A proline, the only one in the site, sat beside a leucine in a loop of the target, competence protein ComFB. The rest of the site was helical and mixed small, hydrophobic, polar and charged side chains.

The target sequence was: MTKEGLVMQRVHNVMEDAVADLLQQQWRNLPAACHCDGCKADVYALTLNRLKPHYVRMPVGSMYVKAHLMTVQSRATILTALTESVKIISADPHH

The starting design, a minibinder of 74 residues, was: SEEIFKALKKMSDKEAQKAISKFIKVMRKKAPKNKVARKLADHLESITSSGNFSDGLLRLIAEHIELLIEMANQ

The predicted pose of the binder on its target:
């Protein structure tokens, strides 16, 4: 629900953006058993569920906030989670 | 990480695997208590264990190496 009375209607998990960007950059390089769109989505979802979310209020463009979260530590954490997720999905694909 | 990828691509798979293994040992000693660096090093070791490196895998390896170096620099 996104009525004006709900202040949190503009809350967004910036990890969705950060993971999507790194996944897009690395997907073809990741050692997935299947590179179809379904497996990519499963890897994306599993990666998000395995990472701590980072919710922010979106006053203006979440991309600027995401850029500030792409420290070396954050990039390493996301890449590690992506590679773990690829192993899990590849061993038990849901398609 | 393009520079690292190009350097690894010039090596044979056996040479690259030995170089990566030595690099992993050095990185583990530099930051033994950093959980993220330790996990990244473990994943680098895992993805290089086959000893057969496609261009895609070399690019992934290069990204792992670059992140580990950056983390060692702080």
């Amino acid at each position: 629900m996104t009525k004006e009375g709900l202040v949190m209607q503009r809350v967004h998990n910036v990890m969705e953006d950060a993971v999507a960007d790194l996944l897009q950059q690395q997907w073809r390089n990741l050692p997935a058993a299947c590179h179809c769109d379904g497996c990519k989505a499963d890897v994306y979802a599993l990666t998000l569920n395995r990472l701590k979310p980072h919710y922010v209020r979106m006053p203006v463009g979440s991309m600027y906030v995401k850029a500030h979260l792409m420290t070396v530590q954050s990039r390493a954490t996301i890449l590690t989670a992506l590679t773990e997720s690829v192993k899990i999905i590849s061993a038990d694909p849901h398609h | 990480s393009e520079e690292i990828f190009k350097a690894l691509k010039k090596m044979s798979d056996k040479e690259a695997q030995k170089a990566i293994s030595k690099f992993i040992k050095v990185m583990r000693k530099k930051a033994p208590k950093n959980k993220v660096a330790r996990k990244l090093a473990d994943h680098l070791e895992s993805i290089t264990s086959s000893g057969n490196f496609s261009d895609g895998l070399l690019r992934l390896i290069a990204e792992h190496i670059e992140l580990l170096i950056e983390m060692a620099n702080q």

All structures, and all verdicts on binding, were computed rather than measured. In each round, a script made mutations in the template, meaning the best binder so far.

Within the binder, changing M to L at position 71 in round 1 left the predicted affinity about the same. The starting design could not be placed reliably on the target, whereas the variant rested L71, in binder helix 4, against target V72 and Q73. A plausible contact was not enough to displace the template.

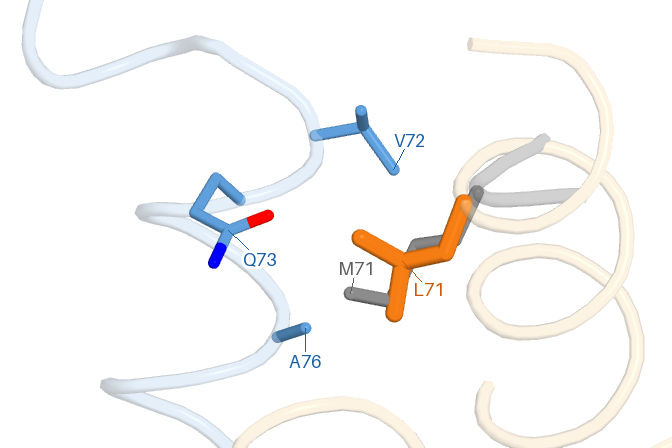
M to L at binder position 71, with the old side chain in gray, the new one in orange, and target V72, Q73 and A76 in blue. In every panel, a dashed line is a polar contact in that particular model; the discussion ignores those that don't recur across predictions.

When round 2 changed L to Q at position 57 and L to Y at position 67, binding was predicted to be poorer. Both mutations replaced helix 4 leucines with more polar side chains, but neither design had a dependable pose, so contacts could not explain the loss.

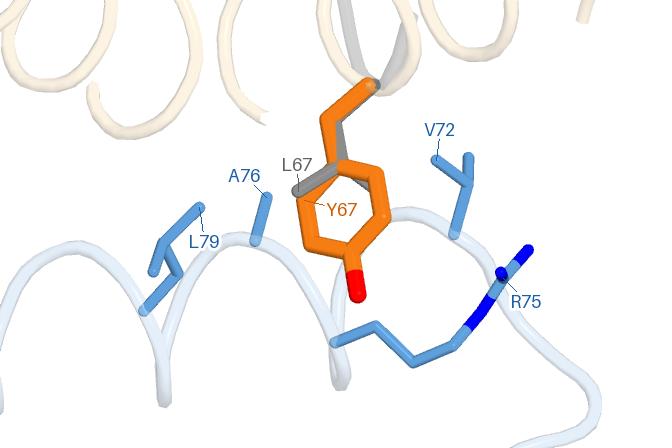
L to Y at binder position 67, with target V72, R75, A76 and L79.

With A to L at position 31 and G to N at position 56 in round 3, binding was expected to increase greatly. Where the template's placement had been uncertain, binder N56 in helix 4 now lay against target R28 and N29 and hydrogen-bonded to the R28 backbone. Binder L31, in a loop, made no lasting contact. The asparagine seemed the likelier contributor, but neither mutation was tested alone. Both entered the template.

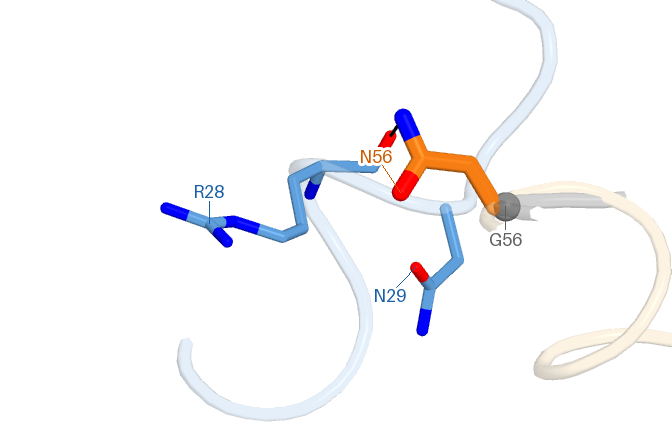
G to N at binder position 56, with target R28 and N29.

Under L to T at position 60 in round 4, modelled binding was far worse. Binder L60 had reached from helix 4 to target N29 and L30, and with threonine no reliable pose remained. A shorter, more polar side chain probably could not cover the target's loop leucine.

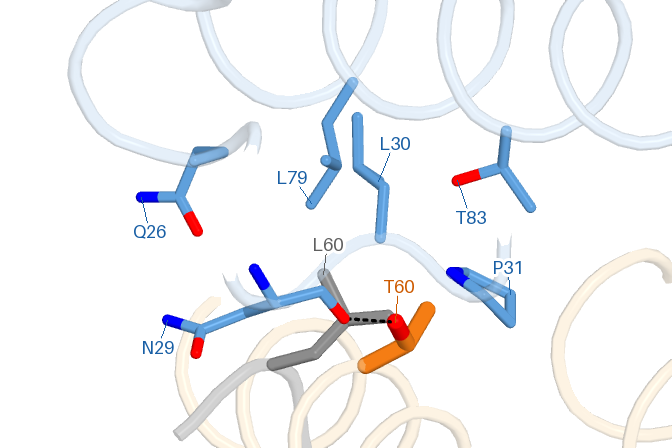
L to T at binder position 60, with target residues including N29, L30, P31 and L79.

In round 5, V to P at position 36 appeared to leave the predicted affinity much lower. Binder V36, in helix 3, had sat against target A76, while proline only grazed target Q73 and T77. Binder M71 gained contact with Q73, but binder L40 and L67 lost target T80 and A76, respectively. Proline's rigid backbone may have shifted how the helix sat.

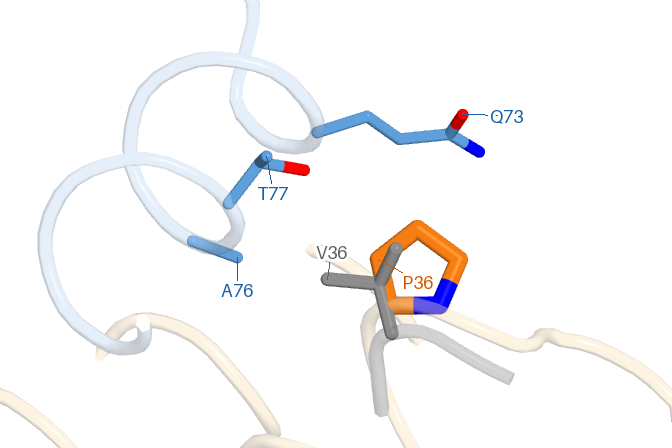
V to P at binder position 36, with target Q73, A76 and T77.

In terms of computed binding, H to Q at position 43 in round 6 was an improvement. Binder H43, in helix 3, had touched target T80, T83 and E84, hydrogen-bonding to E84. Glutamine stayed against both threonines and bonded to the T80 backbone instead. Its flexible amide may have suited this polar patch better, although binder N56 lost target N29 and binder E63 lost target L79. Q43 was carried forward.

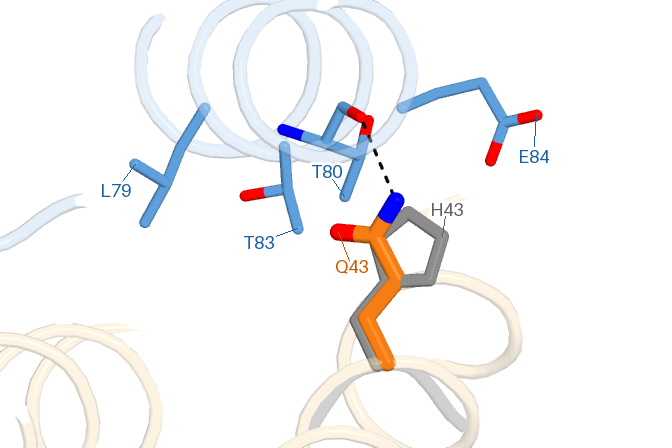
H to Q at binder position 43, with target L79, T80, T83 and E84.

Changing N to L at position 56 in round 7 decreased the binder's predicted affinity. Leucine still leaned on target R28, but its side chain could not hydrogen-bond to that residue's backbone, and binder R59 lost touch with target N29. Since leucine and asparagine are similar in size, the missing amide was the likely cause.

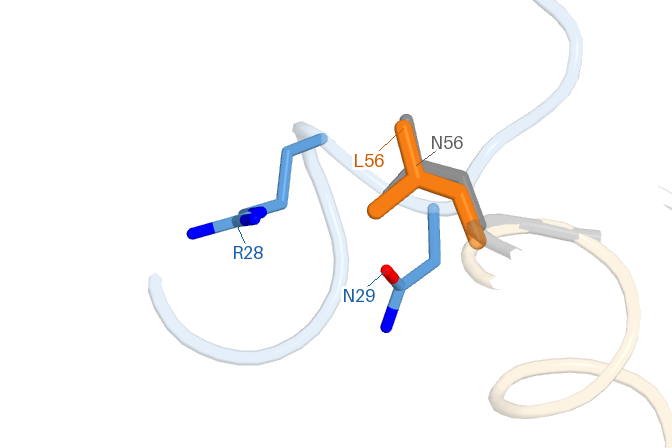
N to L at binder position 56, with target R28 and N29.

When round 8 made L to I at position 57 and A to L at position 72, binding was predicted to be comparable. In helix 4, either side chain at position 57 only brushed target N29, and neither at position 72 held a target contact. The template stayed unchanged.

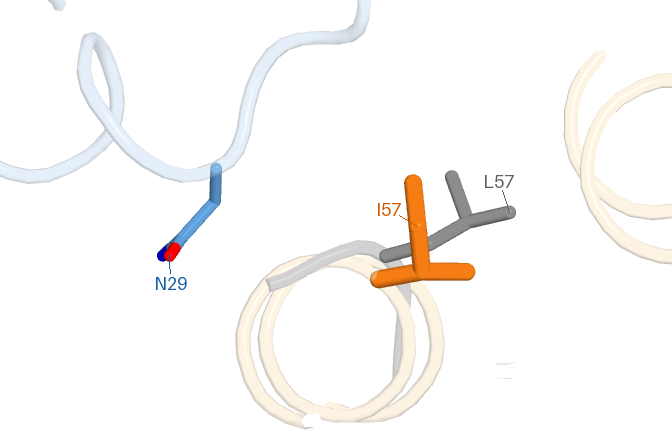
L to I at binder position 57, with target N29.

With L to T at position 40 and H to W at position 64 in round 9, binding was expected to fall sharply. Binder L40 in helix 3 had rested on target T80, whereas threonine scarcely reached target A76. In helix 4, tryptophan kept histidine's contact with target L79 and added T80. Meanwhile, binder V36 lost target A76, binder Q43 lost its backbone hydrogen bond, and binder E63 lost its salt bridge to target R75. Shrinking one side chain while enlarging another may have unsettled both helices, but the effects could not be separated.

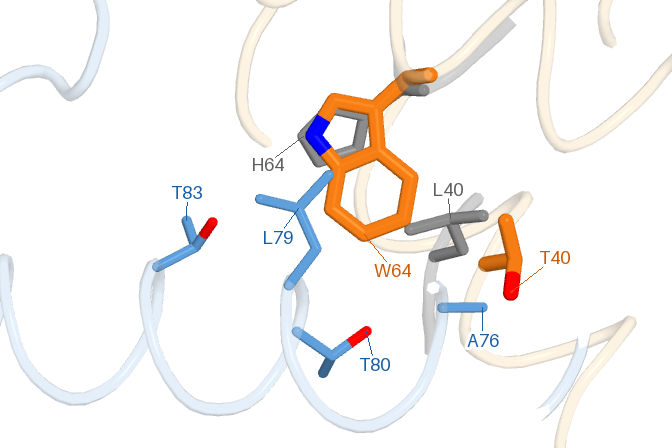
H to W at binder position 64 and L to T at position 40, with target A76, L79, T80 and T83.

Under L to F at position 60 in round 10, computed binding was much worse. The binder adopted a different pose, in which phenylalanine had no stable contact to replace leucine's with target N29 and L30. Hydrophobicity alone was apparently insufficient, perhaps because the ring did not fit.

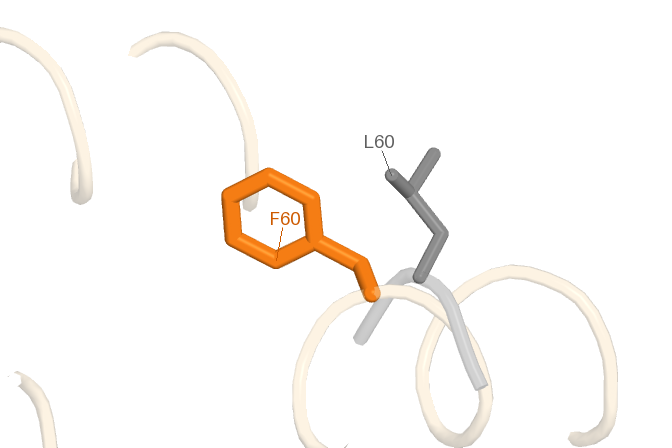
L to F at binder position 60, with the old binder laid onto the new pose and no target residue near enough to draw.

In round 11, N to H at position 34 and L to S at position 60 seemed to leave the modelled affinity lower. Serine kept target N29 but lost L30, while binder H34, in a loop, hydrogen-bonded to target Q73, which asparagine had only skimmed. Binder E63 gained target L79, but binder V36 lost Q73 and binder N56 lost its backbone bond. All three replacements of binder L60 had thus given up the contact with target L30.

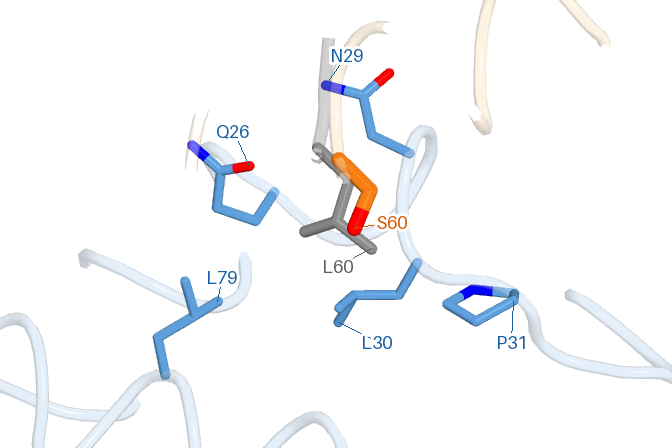
L to S at binder position 60, with target Q26, N29, L30, P31 and L79.

For predicted binding, E to N at position 63 in round 12 was neither a gain nor a loss. This helix 4 position traded a salt bridge with target R75 for contact with target Q26, suggesting that the charge pair was replaceable. The template kept E63.

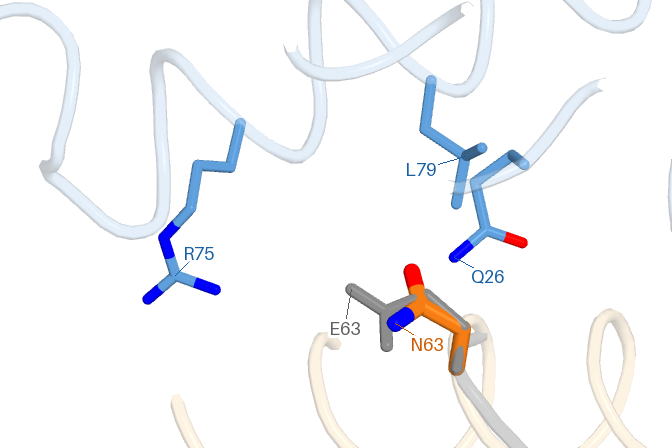
E to N at binder position 63, with target Q26, R75 and L79.

Changing H to N at position 64 in round 13 did not appreciably alter the computed affinity. Asparagine hardly reached target L79, where histidine had rested. Binder Q43 gained a hydrogen bond to target T83, and binder L60 and E63 picked up L79, while binder L40 lost target T80 and binder L67 lost L79. These shifts may have cancelled out, and the mutation was not kept.

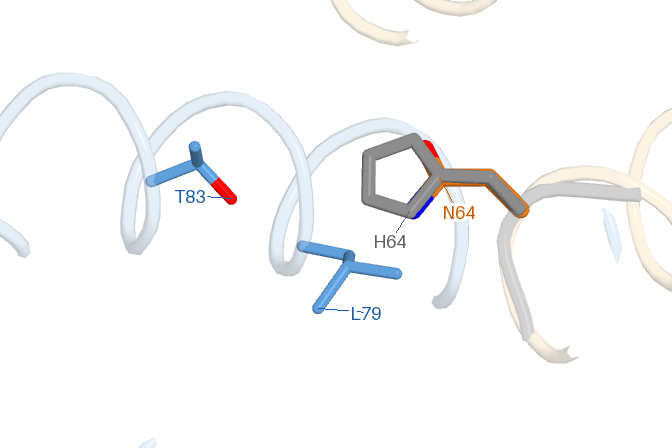
H to N at binder position 64, with target L79 and T83.

When round 14 made L to F at position 40 and I to L at position 47, predicted binding was similar. Binder position 40 moved from target T80 to A76 and L79, and binder position 47, also in helix 3, added a faint touch of target P31 to one of T83. Binder Q43 gained a bond to T83, but binder V36 and L67 lost A76, and L67 also lost L79. The ring seemed merely to take over its neighbours' contacts, and the template stood.

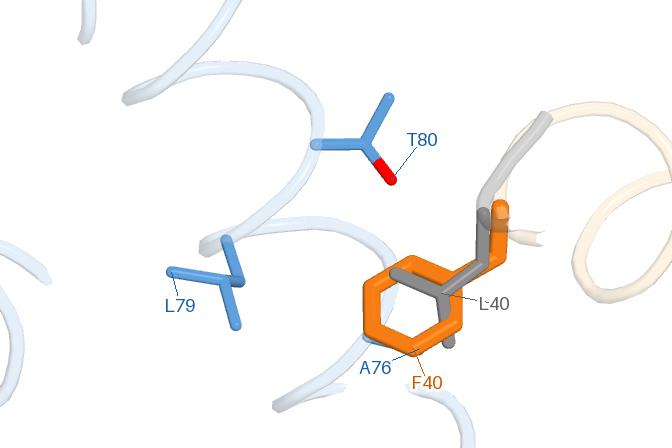
L to F at binder position 40, with target A76, L79 and T80.

With H to M at position 64 in round 15, binding was expected to increase. Methionine only grazed target L79 and T83, whereas histidine had packed against L79, so the benefit was probably indirect. Binder Q43 exchanged its bond to the target T80 backbone for one to T83 and reached target E84, and binder S46 bonded to target K87. Binder V36 and L40 lost target Q73 and T80, respectively. A flexible chain replacing a ring may have let helix 3 settle differently. M64 joined the template.

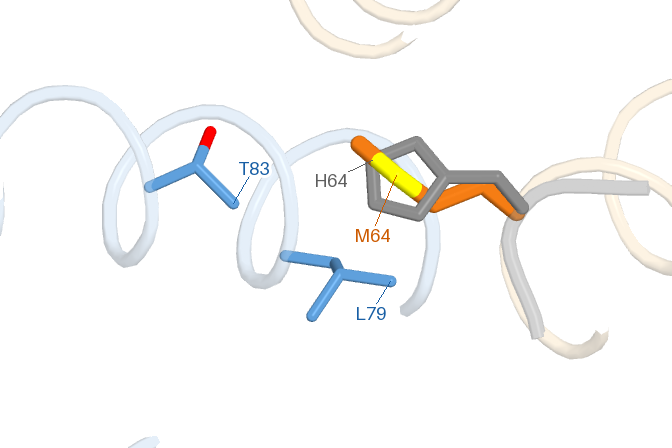
H to M at binder position 64, with target L79 and T83.

Under E to A at position 70 in round 16, modelled binding was essentially unaffected. Both residues met target V72 from helix 4, so the carboxylate appeared to add little. The template retained E70.

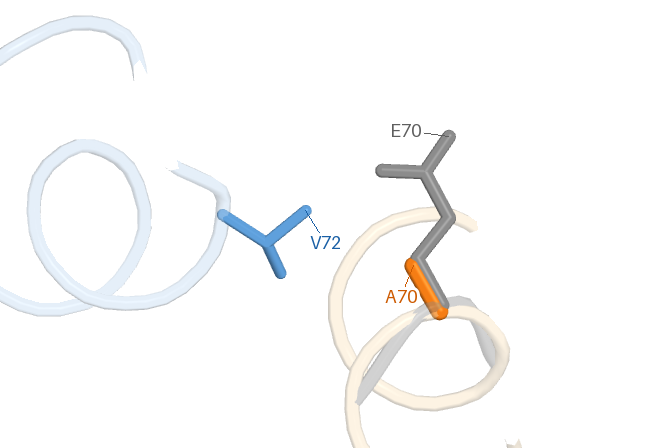
E to A at binder position 70, with target V72.

In round 17, N to R at position 52 appeared to leave the predicted affinity where it was. Neither side chain engaged the target consistently from this binder loop, and the mutation was set aside.

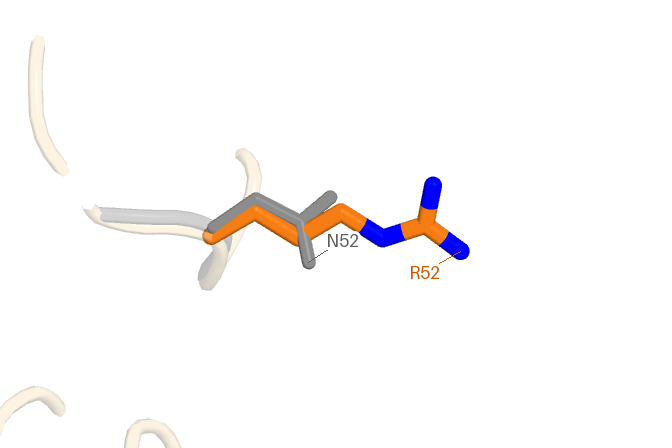
N to R at binder position 52, with no target residue near enough to draw.

The best design combined A to L at position 31, H to Q at position 43, G to N at position 56 and H to M at position 64. It had a confidently modelled interface and was predicted to bind far better than the start.

Its sequence was: SEEIFKALKKMSDKEAQKAISKFIKVMRKKLPKNKVARKLADQLESITSSGNFSDNLLRLIAEMIELLIEMANQ

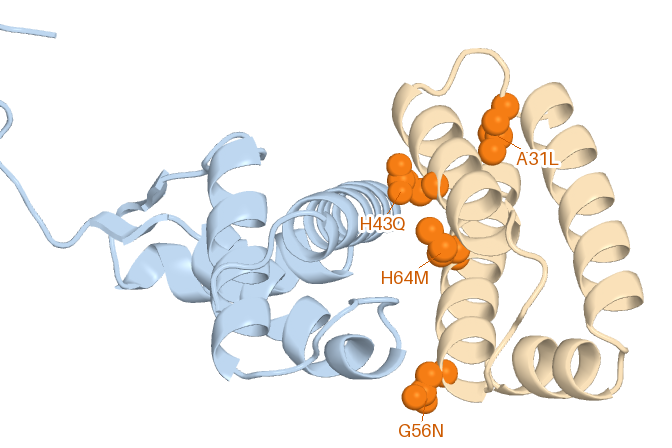
The final complex, with the target in pale blue, the binder in pale orange and the side chains that differ from the start as orange spheres.

Overall, the predictions favored a hydrophobic face on binder helices 3 and 4, bordered by hydrogen bonds. Leucine at binder position 60 covered target N29, L30 and L79, with binder L57 against target P31, while binder V36, L40, L67 and M71 gathered around target A76. At the borders, they favored neutral polar groups: binder N56 for the target R28 backbone, binder Q43 for target T83 and K87, and binder S46, never varied, for K87. Flexible methionine did best of the residues tried at binder position 64, and the charges at binder positions 63 and 70 each seemed dispensable.

The predictions argued against a small polar or aromatic residue at binder position 60, proline at 36 and loss of the amide at 56. They also disfavored binder T40 with W64, and Q57 with Y67, though these were tested only as pairs.